Designing a nanobody against the minor tail protein

The target is the minor tail protein: MTVTVTVIVLEEGVRRELEFTGIMSNGVEFNPKTGTLTLWEEKGKLLNSRWVVPFVSHYNVTDELQW

The starting nanobody, numbered sequentially along its chain, is: EVQLVESGGGVVQPGGSLRLSCAASGFTFSKSLLYWYRQAAGIERELIASISRGGGTVYVKSVKGRFTISRDNSENTMYLQMNSLRAEDTGLYYCAKDEYDDEDGEYYVLADIKYWGQGTLVTVSS

Backbone model:
């Protein structure tokens, strides 16, 4: 089961909105003390493959349809 | 020596399409996180998309649904398919790589970029 994660990054006043796909539904981990979001990719690719996203101010998770 | 060479830029009308290529050498392409950035006149380069060694992708909202990043590890080439182009997409497009090999599968988004191509110009005008 995978999810799409939309992430708002605010770095030094610059706002970026990023969209990650193929993220494991149980693989979204946010650290509010550091503002870092870790997004684990779908199993069956590289084991332990993950995105590390800094300066996260907001994020939203949406289920993906699988076929 | 790391080399990144972009190609495929040109002049198109709004609504048009272009496909950019980034030919890469001097590193293990299949193990690398790769990026596309663009730079409009008078502003800093901005991230537009990234692709992990396993084929996972990220896009900025302004291009999501219109641009598709992909890679062909057998040809050491990354691509950016750009559809529904708008005037605001005009700029110099760079492929990019940070200094890390992705041996542990950890991809630092917005990491400092160490290697840049020379860029390929995309002009969207009516």
């Amino acid at each position: 089961m995978t999810v799409t994660v939309t992430v708002i990054v605010l770095e030094e006043g610059v706002r970026r909105e990023l969209e990650f796909t193929g993220i494991m539904s149980n693989g979204v981990e946010f650290n509010p003390k550091t503002g870092t979001l870790t997004l684990w990719e779908e199993k069956g690719k590289l084991l332990n493959s993950r995105w590390v996203v800094p300066f996260v101010s907001h994020y939203n998770v949406t289920d993906e349809l699988q076929w | 020596e790391v080399q990144l060479v972009e190609s495929g830029g040109g002049v198109v009308q709004p609504g048009g399409s272009l496909r950019l290529s980034c030919a890469a050498s001097g590193f293990t392409f299949s193990k690398s996180l790769l990026y596309w950035y663009r730079q409009a006149a008078g502003i800093e380069r901005e991230l537009i998309a990234s692709i992990s060694r396993g084929g996972g992708t990220v896009y900025v909202k302004s291009v999501k649904g219109r641009f598709t990043i992909s890679r062909d590890n057998s040809e050491n080439t990354m691509y950016l398919q750009m559809n529904s182009l708008r005037a605001e997409d005009t700029g110099l497009y760079y492929c990019a790589k940070d200094e890390y090999d992705d041996e542990d599968g950890e991809y630092y988004v917005l990491a400092d970029i160490k290697y840049w191509g020379q860029g390929t110009l995309v002009t969207v005008s009516s």

Every structure and binding effect described here is a prediction, and nothing has been measured.

1. What happens when the binder takes two lysines, Leu33→Lys in CDR1 and Leu110→Lys in CDR3? Result: Predicted affinity falls, so the starting design stays. Leu33 originally rests against the target's Trp51, and Leu110 against its Val9 and Arg16. The variant cannot be placed reliably on the target. Charged groups probably suit these nonpolar contacts poorly, though either edit could be responsible.

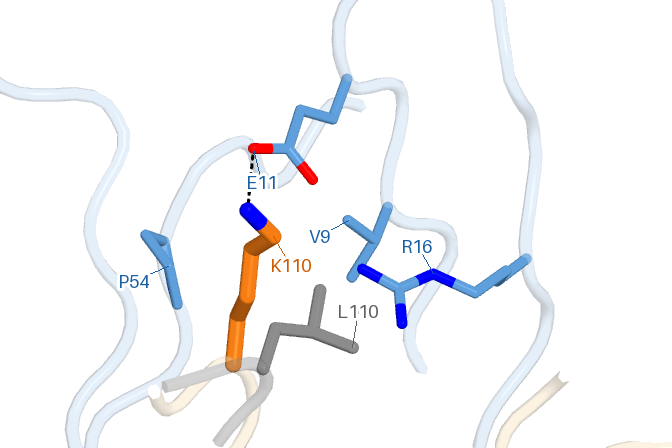
Leu110→Lys near target Val9, Glu11, Arg16 and Pro54, with the old side chain gray, the new one orange and target residues blue. Each close-up shows one of several predicted models, with close polar atoms joined by dashes; a bond that most other predictions lack is treated as absent in the text.

2. How does Gly54→Tyr in CDR2 compare with the starting design? Result: Predicted affinity is about the same, and the edit is not kept. The glycine has no consistent partner, whereas the tyrosine lies against target Gly44 and Ser49. Meanwhile CDR3 loses backbone hydrogen bonds to target Arg50 and Val52, along with some packing on Val52, which may cancel the gain.

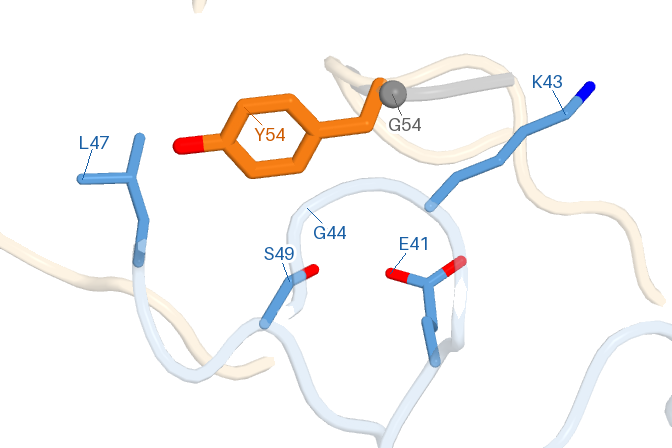
Gly54→Tyr with target Glu41, Lys43, Gly44, Leu47 and Ser49.

3. What follows from pairing Arg53→Gly in CDR2 with Tyr108→Arg in CDR3? Result: The variant is a better predicted binder and becomes the best design so far. Arg53 has no steady contact, and the glycine only grazes target Leu46. Tyr108 sits against target Val52, which the arginine scarcely reaches. These contacts do not explain the improvement, and neither edit can be credited alone.

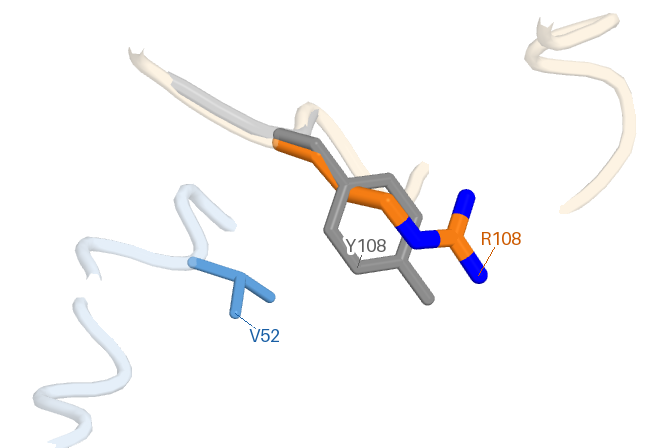
Tyr108→Arg beside target Val52.

4. What does Tyr107→Gln do in CDR3? Result: This variant is expected to be a weaker binder and is set aside. Both residues form backbone hydrogen bonds with target Arg50 and Val52 and touch its Trp51. Glutamine adds packing on target Arg50 and hydrogen bonds to target Glu41, Ser49 and the Arg50 backbone. An aromatic ring against the tryptophan seems worth more than these polar contacts, whose partners must first shed water.

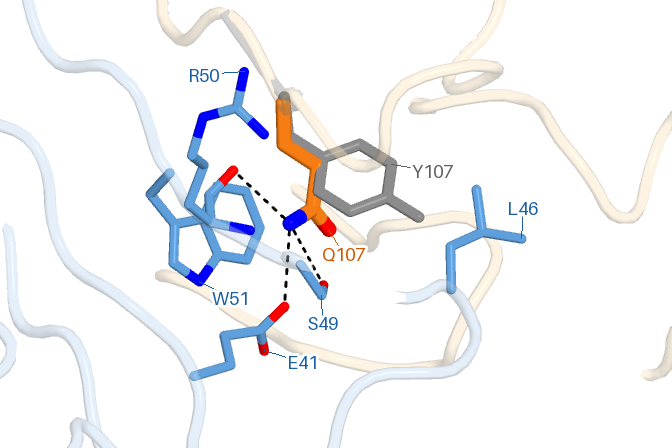
Tyr107→Gln among target Glu41, Ser49, Arg50 and Trp51.

5. How does the binder fare with Ser52→Asn in CDR2 and Glu106→Trp in CDR3? Result: Predicted affinity holds roughly level, and neither edit is carried forward. Asparagine keeps the serine's contact with target Trp51 and adds a hydrogen bond to target Glu41. Tryptophan lies against target Arg50 and Val52, as the glutamate does, but cannot form its salt bridge to Arg50. The edits may each be neutral, or they may offset one another.

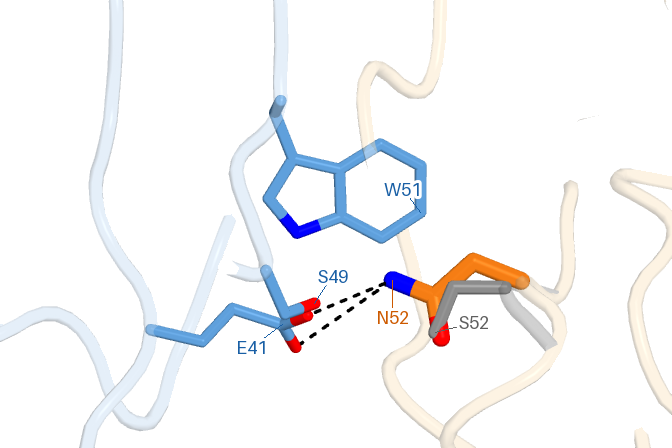
Ser52→Asn with target Glu41, Ser49 and Trp51.

6. What is the effect of Gly56→Lys in CDR2? Result: Predicted affinity falls sharply, and glycine stays. Gly56 just brushes target Glu41 and Trp51, while the lysine variant has no dependable modelled position. Although lysine could in principle pair with that glutamate, there may be too little room, or the loop may need a backbone shape that favors glycine.

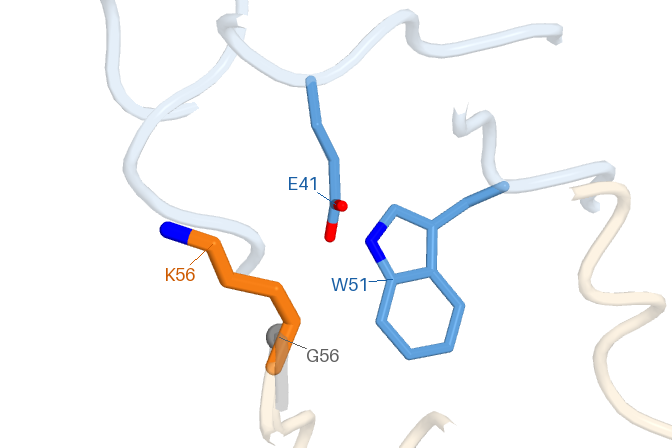
Gly56→Lys near target Glu41 and Trp51.

7. What comes of Val109→Trp in CDR3? Result: The variant is a poorer predicted binder and is dropped. Valine nestles against target Phe20, Trp51 and Val53. Tryptophan keeps the backbone bond to target Val52 but trades Phe20 for target Leu18. Elsewhere binder Lys31 meets target Leu46, while binder Lys61 and Leu110 lose their packing against target Glu17 and Arg16, respectively. The large ring probably shifts how the nanobody sits.

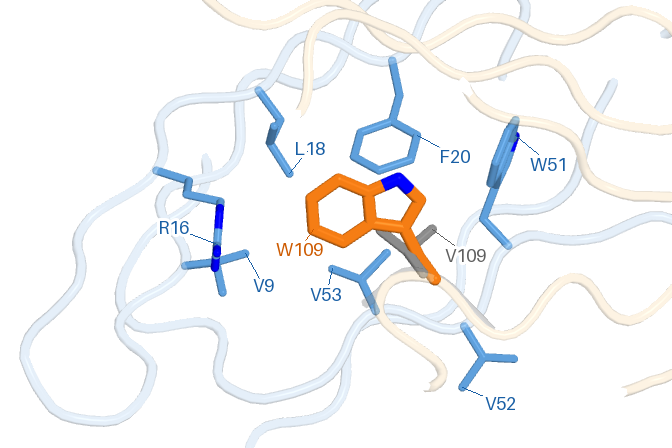
Val109→Trp with target Leu18, Phe20, Trp51, Val52 and Val53.

8. How do Ile51→Phe and Gly54→Glu, both in CDR2, act together? Result: They give a weaker predicted binder, so neither is kept. Position 51 loses its faint contact with target Trp51. Gly54 only skims target Lys45 and Leu46, whereas glutamate rests on target Gly44 and Lys45 and hydrogen-bonds to the Lys45 backbone. The phenylalanine might disturb CDR2, or losing glycine might strain it, but the contacts do not settle the cause.

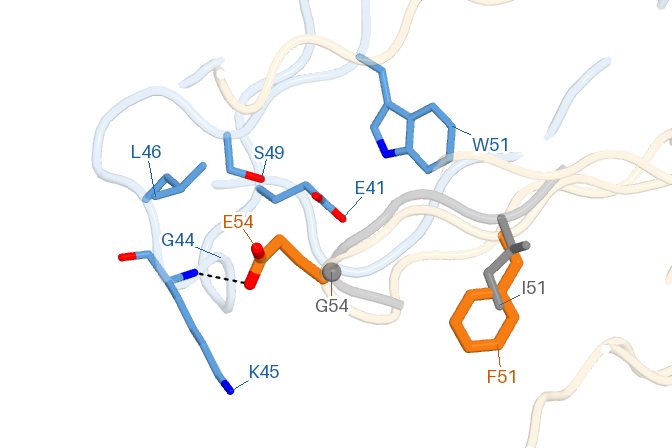
Gly54→Glu and Ile51→Phe with target Gly44, Lys45, Leu46 and Trp51.

9. What if CDR2 takes Ser52→Lys and Gly54→Trp? Result: The variant is expected to be a much weaker binder and is discarded. Beforehand, Ser52 lies against target Trp51 and Gly54 lightly touches target Lys45 and Leu46. Afterward, no trustworthy complex emerges. Since position 54 tolerates tyrosine in variant 2, a long, charged side chain at 52 is the likelier problem, though it is not tested alone.

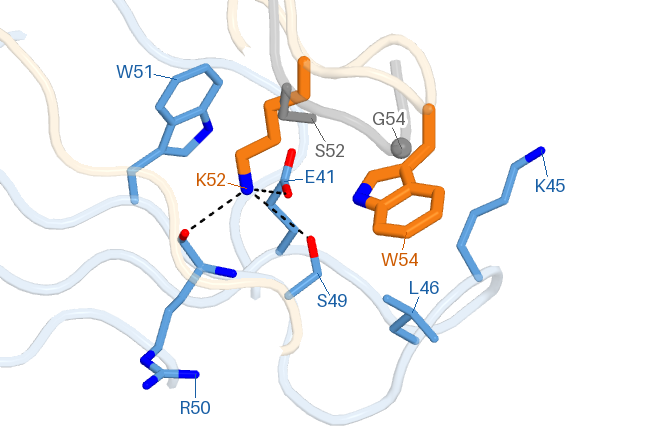
Ser52→Lys and Gly54→Trp near target Glu41, Lys45, Leu46 and Trp51.

10. Where do Val58→Ile in CDR2 and Leu110→Asp in CDR3 leave the design? Result: Predicted affinity falls, and the best design so far stands. Isoleucine retains valine's contacts with target Leu18, Phe20 and Trp51, and binder Thr57 gains hydrogen bonds to target Thr21. Aspartate gives up leucine's contacts with target Val9 and Arg16 and touches target Pro54 instead. That lost nonpolar packing is a plausible cause, although the isoleucine may contribute.

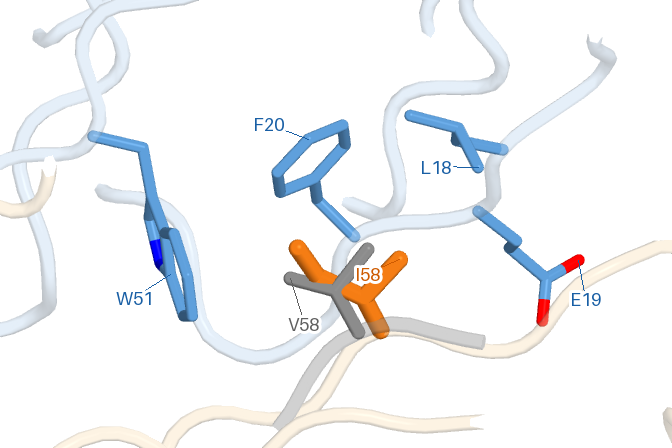
Val58→Ile with target Leu18, Glu19, Phe20 and Trp51.

11. What do Leu33→Pro in CDR1 and Ser52→Gln in CDR2 produce? Result: A poorer predicted binder, which is not retained. Glutamine still meets target Trp51, but proline loses leucine's contact with that ring. Binder Tyr107 picks up contacts with target Glu41 and Ser49, while binder Val109 loses its backbone bond to target Val52. Less cover over Trp51 and looser backbone pairing could account for the decline.

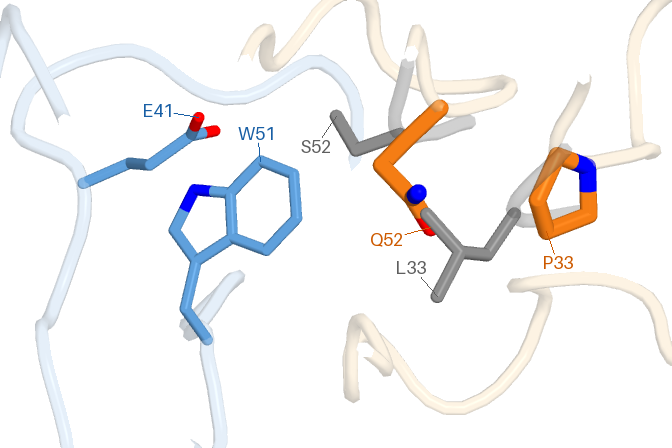
Ser52→Gln and Leu33→Pro beside target Glu41 and Trp51.

12. How does the design respond to Val58→Glu in CDR2 with Gly105→Leu in CDR3? Result: Predicted affinity falls steeply, and both edits are rejected. Val58 normally covers target Leu18, Phe20 and Trp51, and Gly105 pairs with the backbone of target Arg50. The variant's placement is uncertain. Burying a negative charge in that hydrophobic patch would probably be costly, and leucine may also distort CDR3.

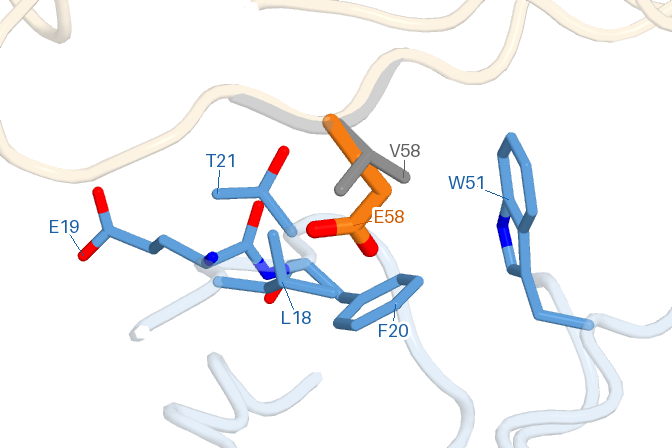
Val58→Glu, laid onto the earlier design's pose, with target Leu18, Glu19, Phe20, Thr21 and Trp51.

13. What happens with Val109→Leu in CDR3? Result: Predicted affinity rises, making this the best design so far. Leucine has the same partners as valine, touching target Phe20, Trp51 and Val53 and bonding to the backbone of target Val52. Its extra carbon probably fills the hydrophobic space more snugly, without the bulk of the tryptophan in variant 7.

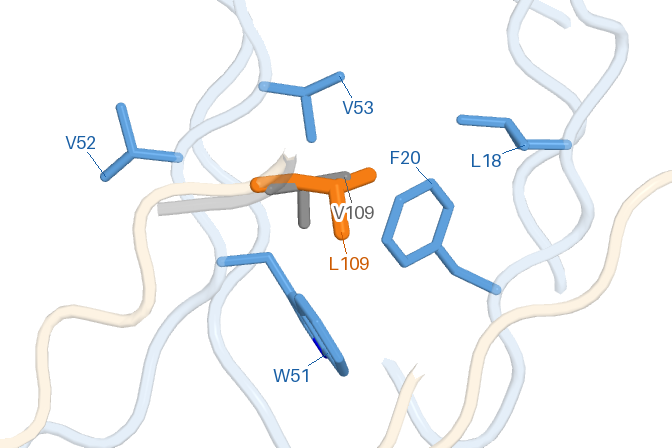
Val109→Leu with target Leu18, Phe20, Trp51, Val52 and Val53.

14. What does Gly53→Lys do in CDR2? Result: The variant is expected to be a weaker binder, so glycine remains. The slight contact with target Leu46 disappears and lysine finds no steady partner, although CDR3 gains contacts with target Asn48, Ser49 and Arg50. The contacts offer no clear explanation. Together with variant 3, however, the outcome suggests that position 53 prefers glycine to a long, positive side chain.

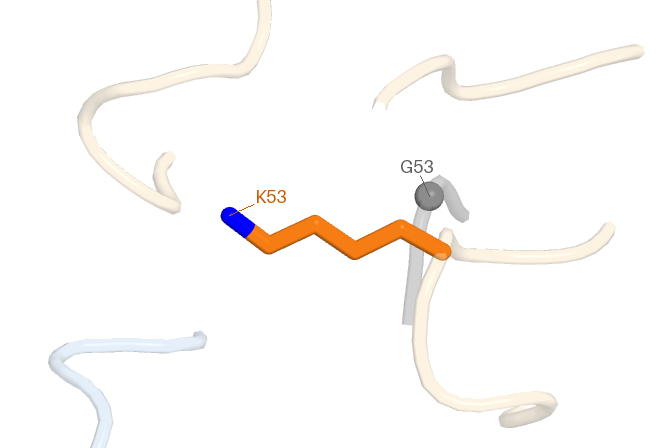
Gly53→Lys, with no target residue close enough to be drawn.

15. How does a variant with Ser52→Trp in CDR2 and Asp104→Trp in CDR3 fare? Result: It is a far poorer predicted binder and goes no further. In the best design so far, Ser52 hydrogen-bonds to target Glu41 and touches target Trp51, while Asp104 has a backbone hydrogen bond with target Arg50. The variant yields no reliable arrangement. Crowding at 52 would fit the earlier lysine and glutamine variants, but each includes a second edit.

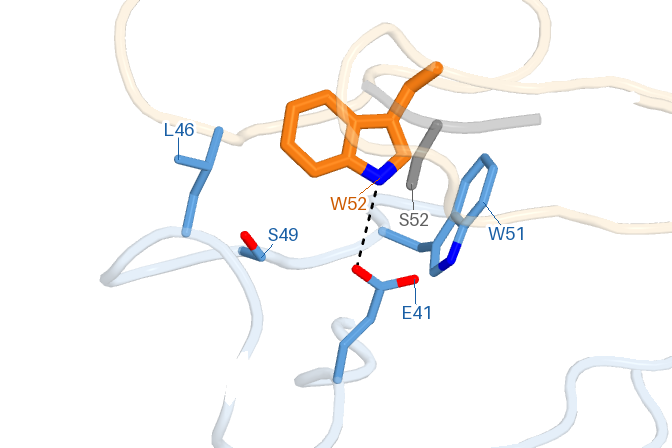
Ser52→Trp among target Glu41, Leu46, Ser49 and Trp51.

16. What is the outcome of Ser50→Tyr in CDR2? Result: Predicted affinity falls by a large margin, and serine is retained. Ser50 sits directly against target Trp51, and with tyrosine the complex can no longer be modelled with confidence. The ring probably claims space that the target's tryptophan needs.

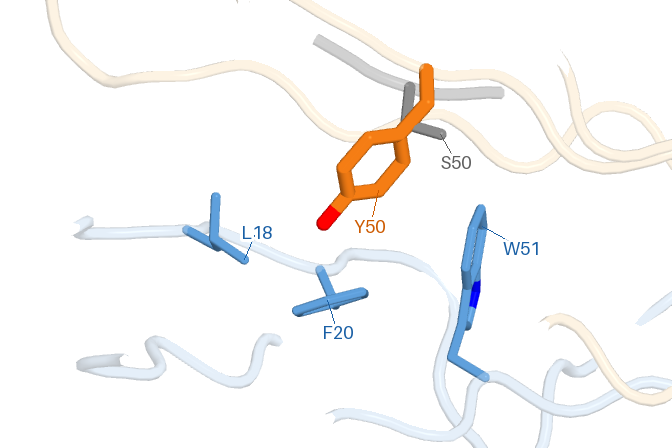
Ser50→Tyr near target Leu18, Phe20 and Trp51.

17. What follows from Glu106→Gln in CDR3? Result: The variant is expected to bind about equally well, and glutamate stays. Both side chains lie along target Arg50 and Val52, with a hydrogen bond to Arg50 replacing the salt bridge. As variant 5 also suggests, the negative charge seems dispensable while that packing remains.

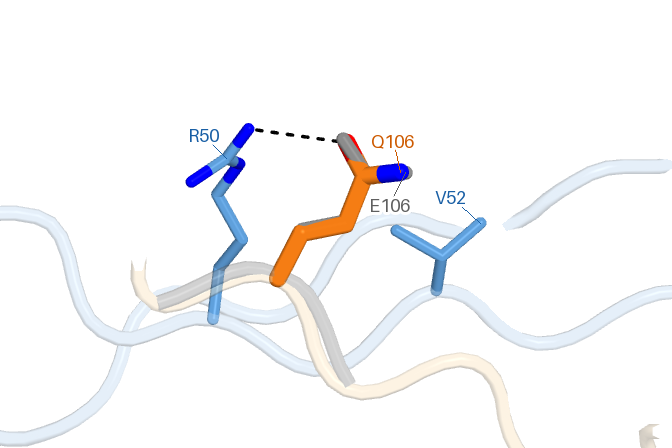
Glu106→Gln beside target Arg50 and Val52.

18. What if Thr57→Pro in CDR2 is combined with Gly105→Ser in CDR3? Result: The variant is expected to be a stronger binder and becomes the best design so far. Serine keeps the backbone bond to target Arg50 and adds contact with target Ser49. Proline, like threonine, only brushes target Glu19, Phe20 and Thr21, and it no longer reaches target Trp51. Binder Ser50 also loses contact with Trp51, and binder Gly56 loses its hydrogen bond to target Glu41. The new packing or a stiffer backbone may outweigh these losses, but the edits cannot be separated.

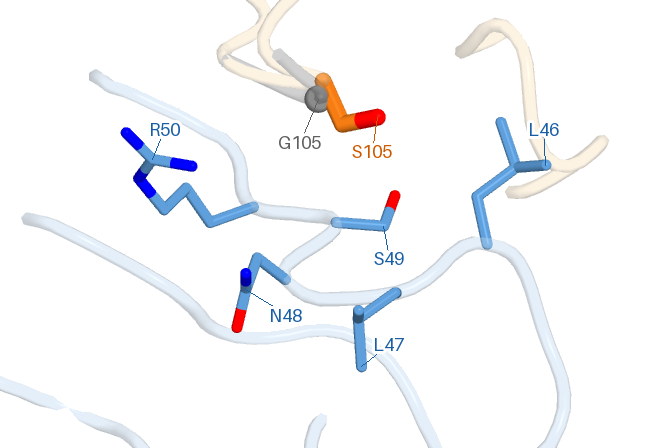
Gly105→Ser with target Leu46, Leu47, Asn48, Ser49 and Arg50.

19. What comes of Pro57→Trp in CDR2 with Leu109→Thr in CDR3? Result: Predicted affinity falls greatly, and neither edit is adopted. Pro57 lightly touches target Glu19, Phe20 and Thr21, while Leu109 presses on target Phe20 and Trp51. The variant's own contacts are too uncertain to describe. Smaller, polar threonine probably suits that hydrophobic site poorly, and tryptophan adds bulk while removing proline's rigidity.

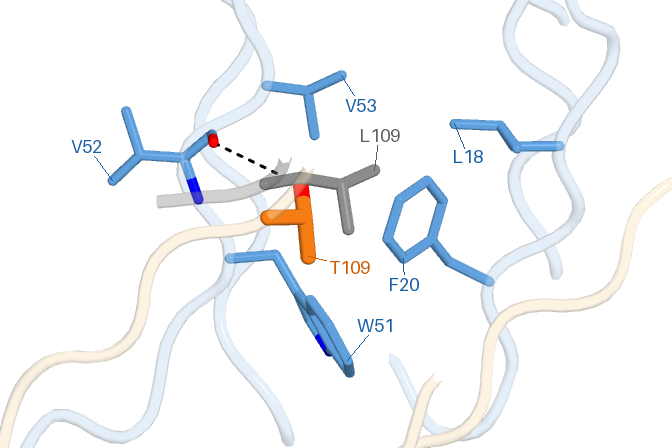
Leu109→Thr with target Leu18, Phe20, Trp51, Val52 and Val53.

The best design overall is variant 18, carrying Arg53→Gly, Thr57→Pro, Gly105→Ser, Tyr108→Arg and Val109→Leu. It is a far better predicted binder than the start, and its interface is modelled with confidence. Its sequence is: EVQLVESGGGVVQPGGSLRLSCAASGFTFSKSLLYWYRQAAGIERELIASISGGGGPVYVKSVKGRFTISRDNSENTMYLQMNSLRAEDTGLYYCAKDEYDDEDSEYRLLADIKYWGQGTLVTVSS

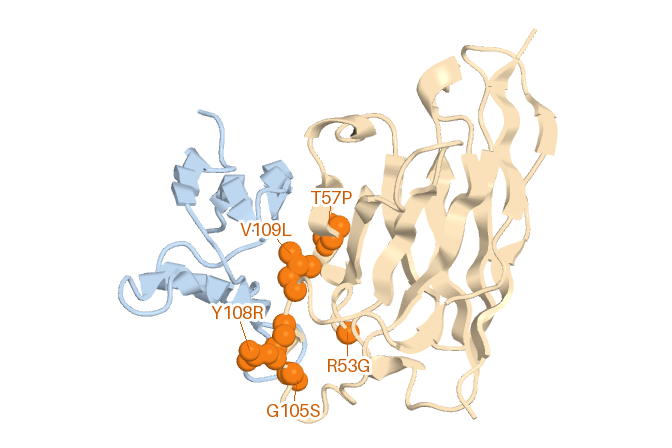
The whole final complex, with the target pale blue, the binder pale orange and side chains that differ from the start as orange spheres.

For this target, the predictions favor a binder that closely surrounds its Trp51 and the neighboring Leu18 and Phe20. On the binder, that means medium-sized hydrophobic side chains at 33, 58 and 109, with leucine the best of those tried at 109, an aromatic ring at 107, and small residues at 50 and 52. Binder Leu110 extends the packing to target Val9 and Arg16.

Backbone pairing flanks this patch. Binder residues 104, 105, 107 and 109 bond along target Arg50 and Val52, while binder Tyr59 and Lys61 pair with target Glu19 and Glu17. Framework Lys61 and Lys64 also form salt bridges to those glutamates, though no variant tests them. The charge at binder position 106 appears optional.

The predictions also favor glycine at binder positions 53 and 56, and Pro57 together with Ser105. They argue against bulk at 50 or 109 and, less certainly because the edits come in pairs, against long side chains at 52 and charged or polar replacements at 33, 58, 109 and 110. Added hydrogen bonds at the rim do not appear to make up for lost hydrophobic fit.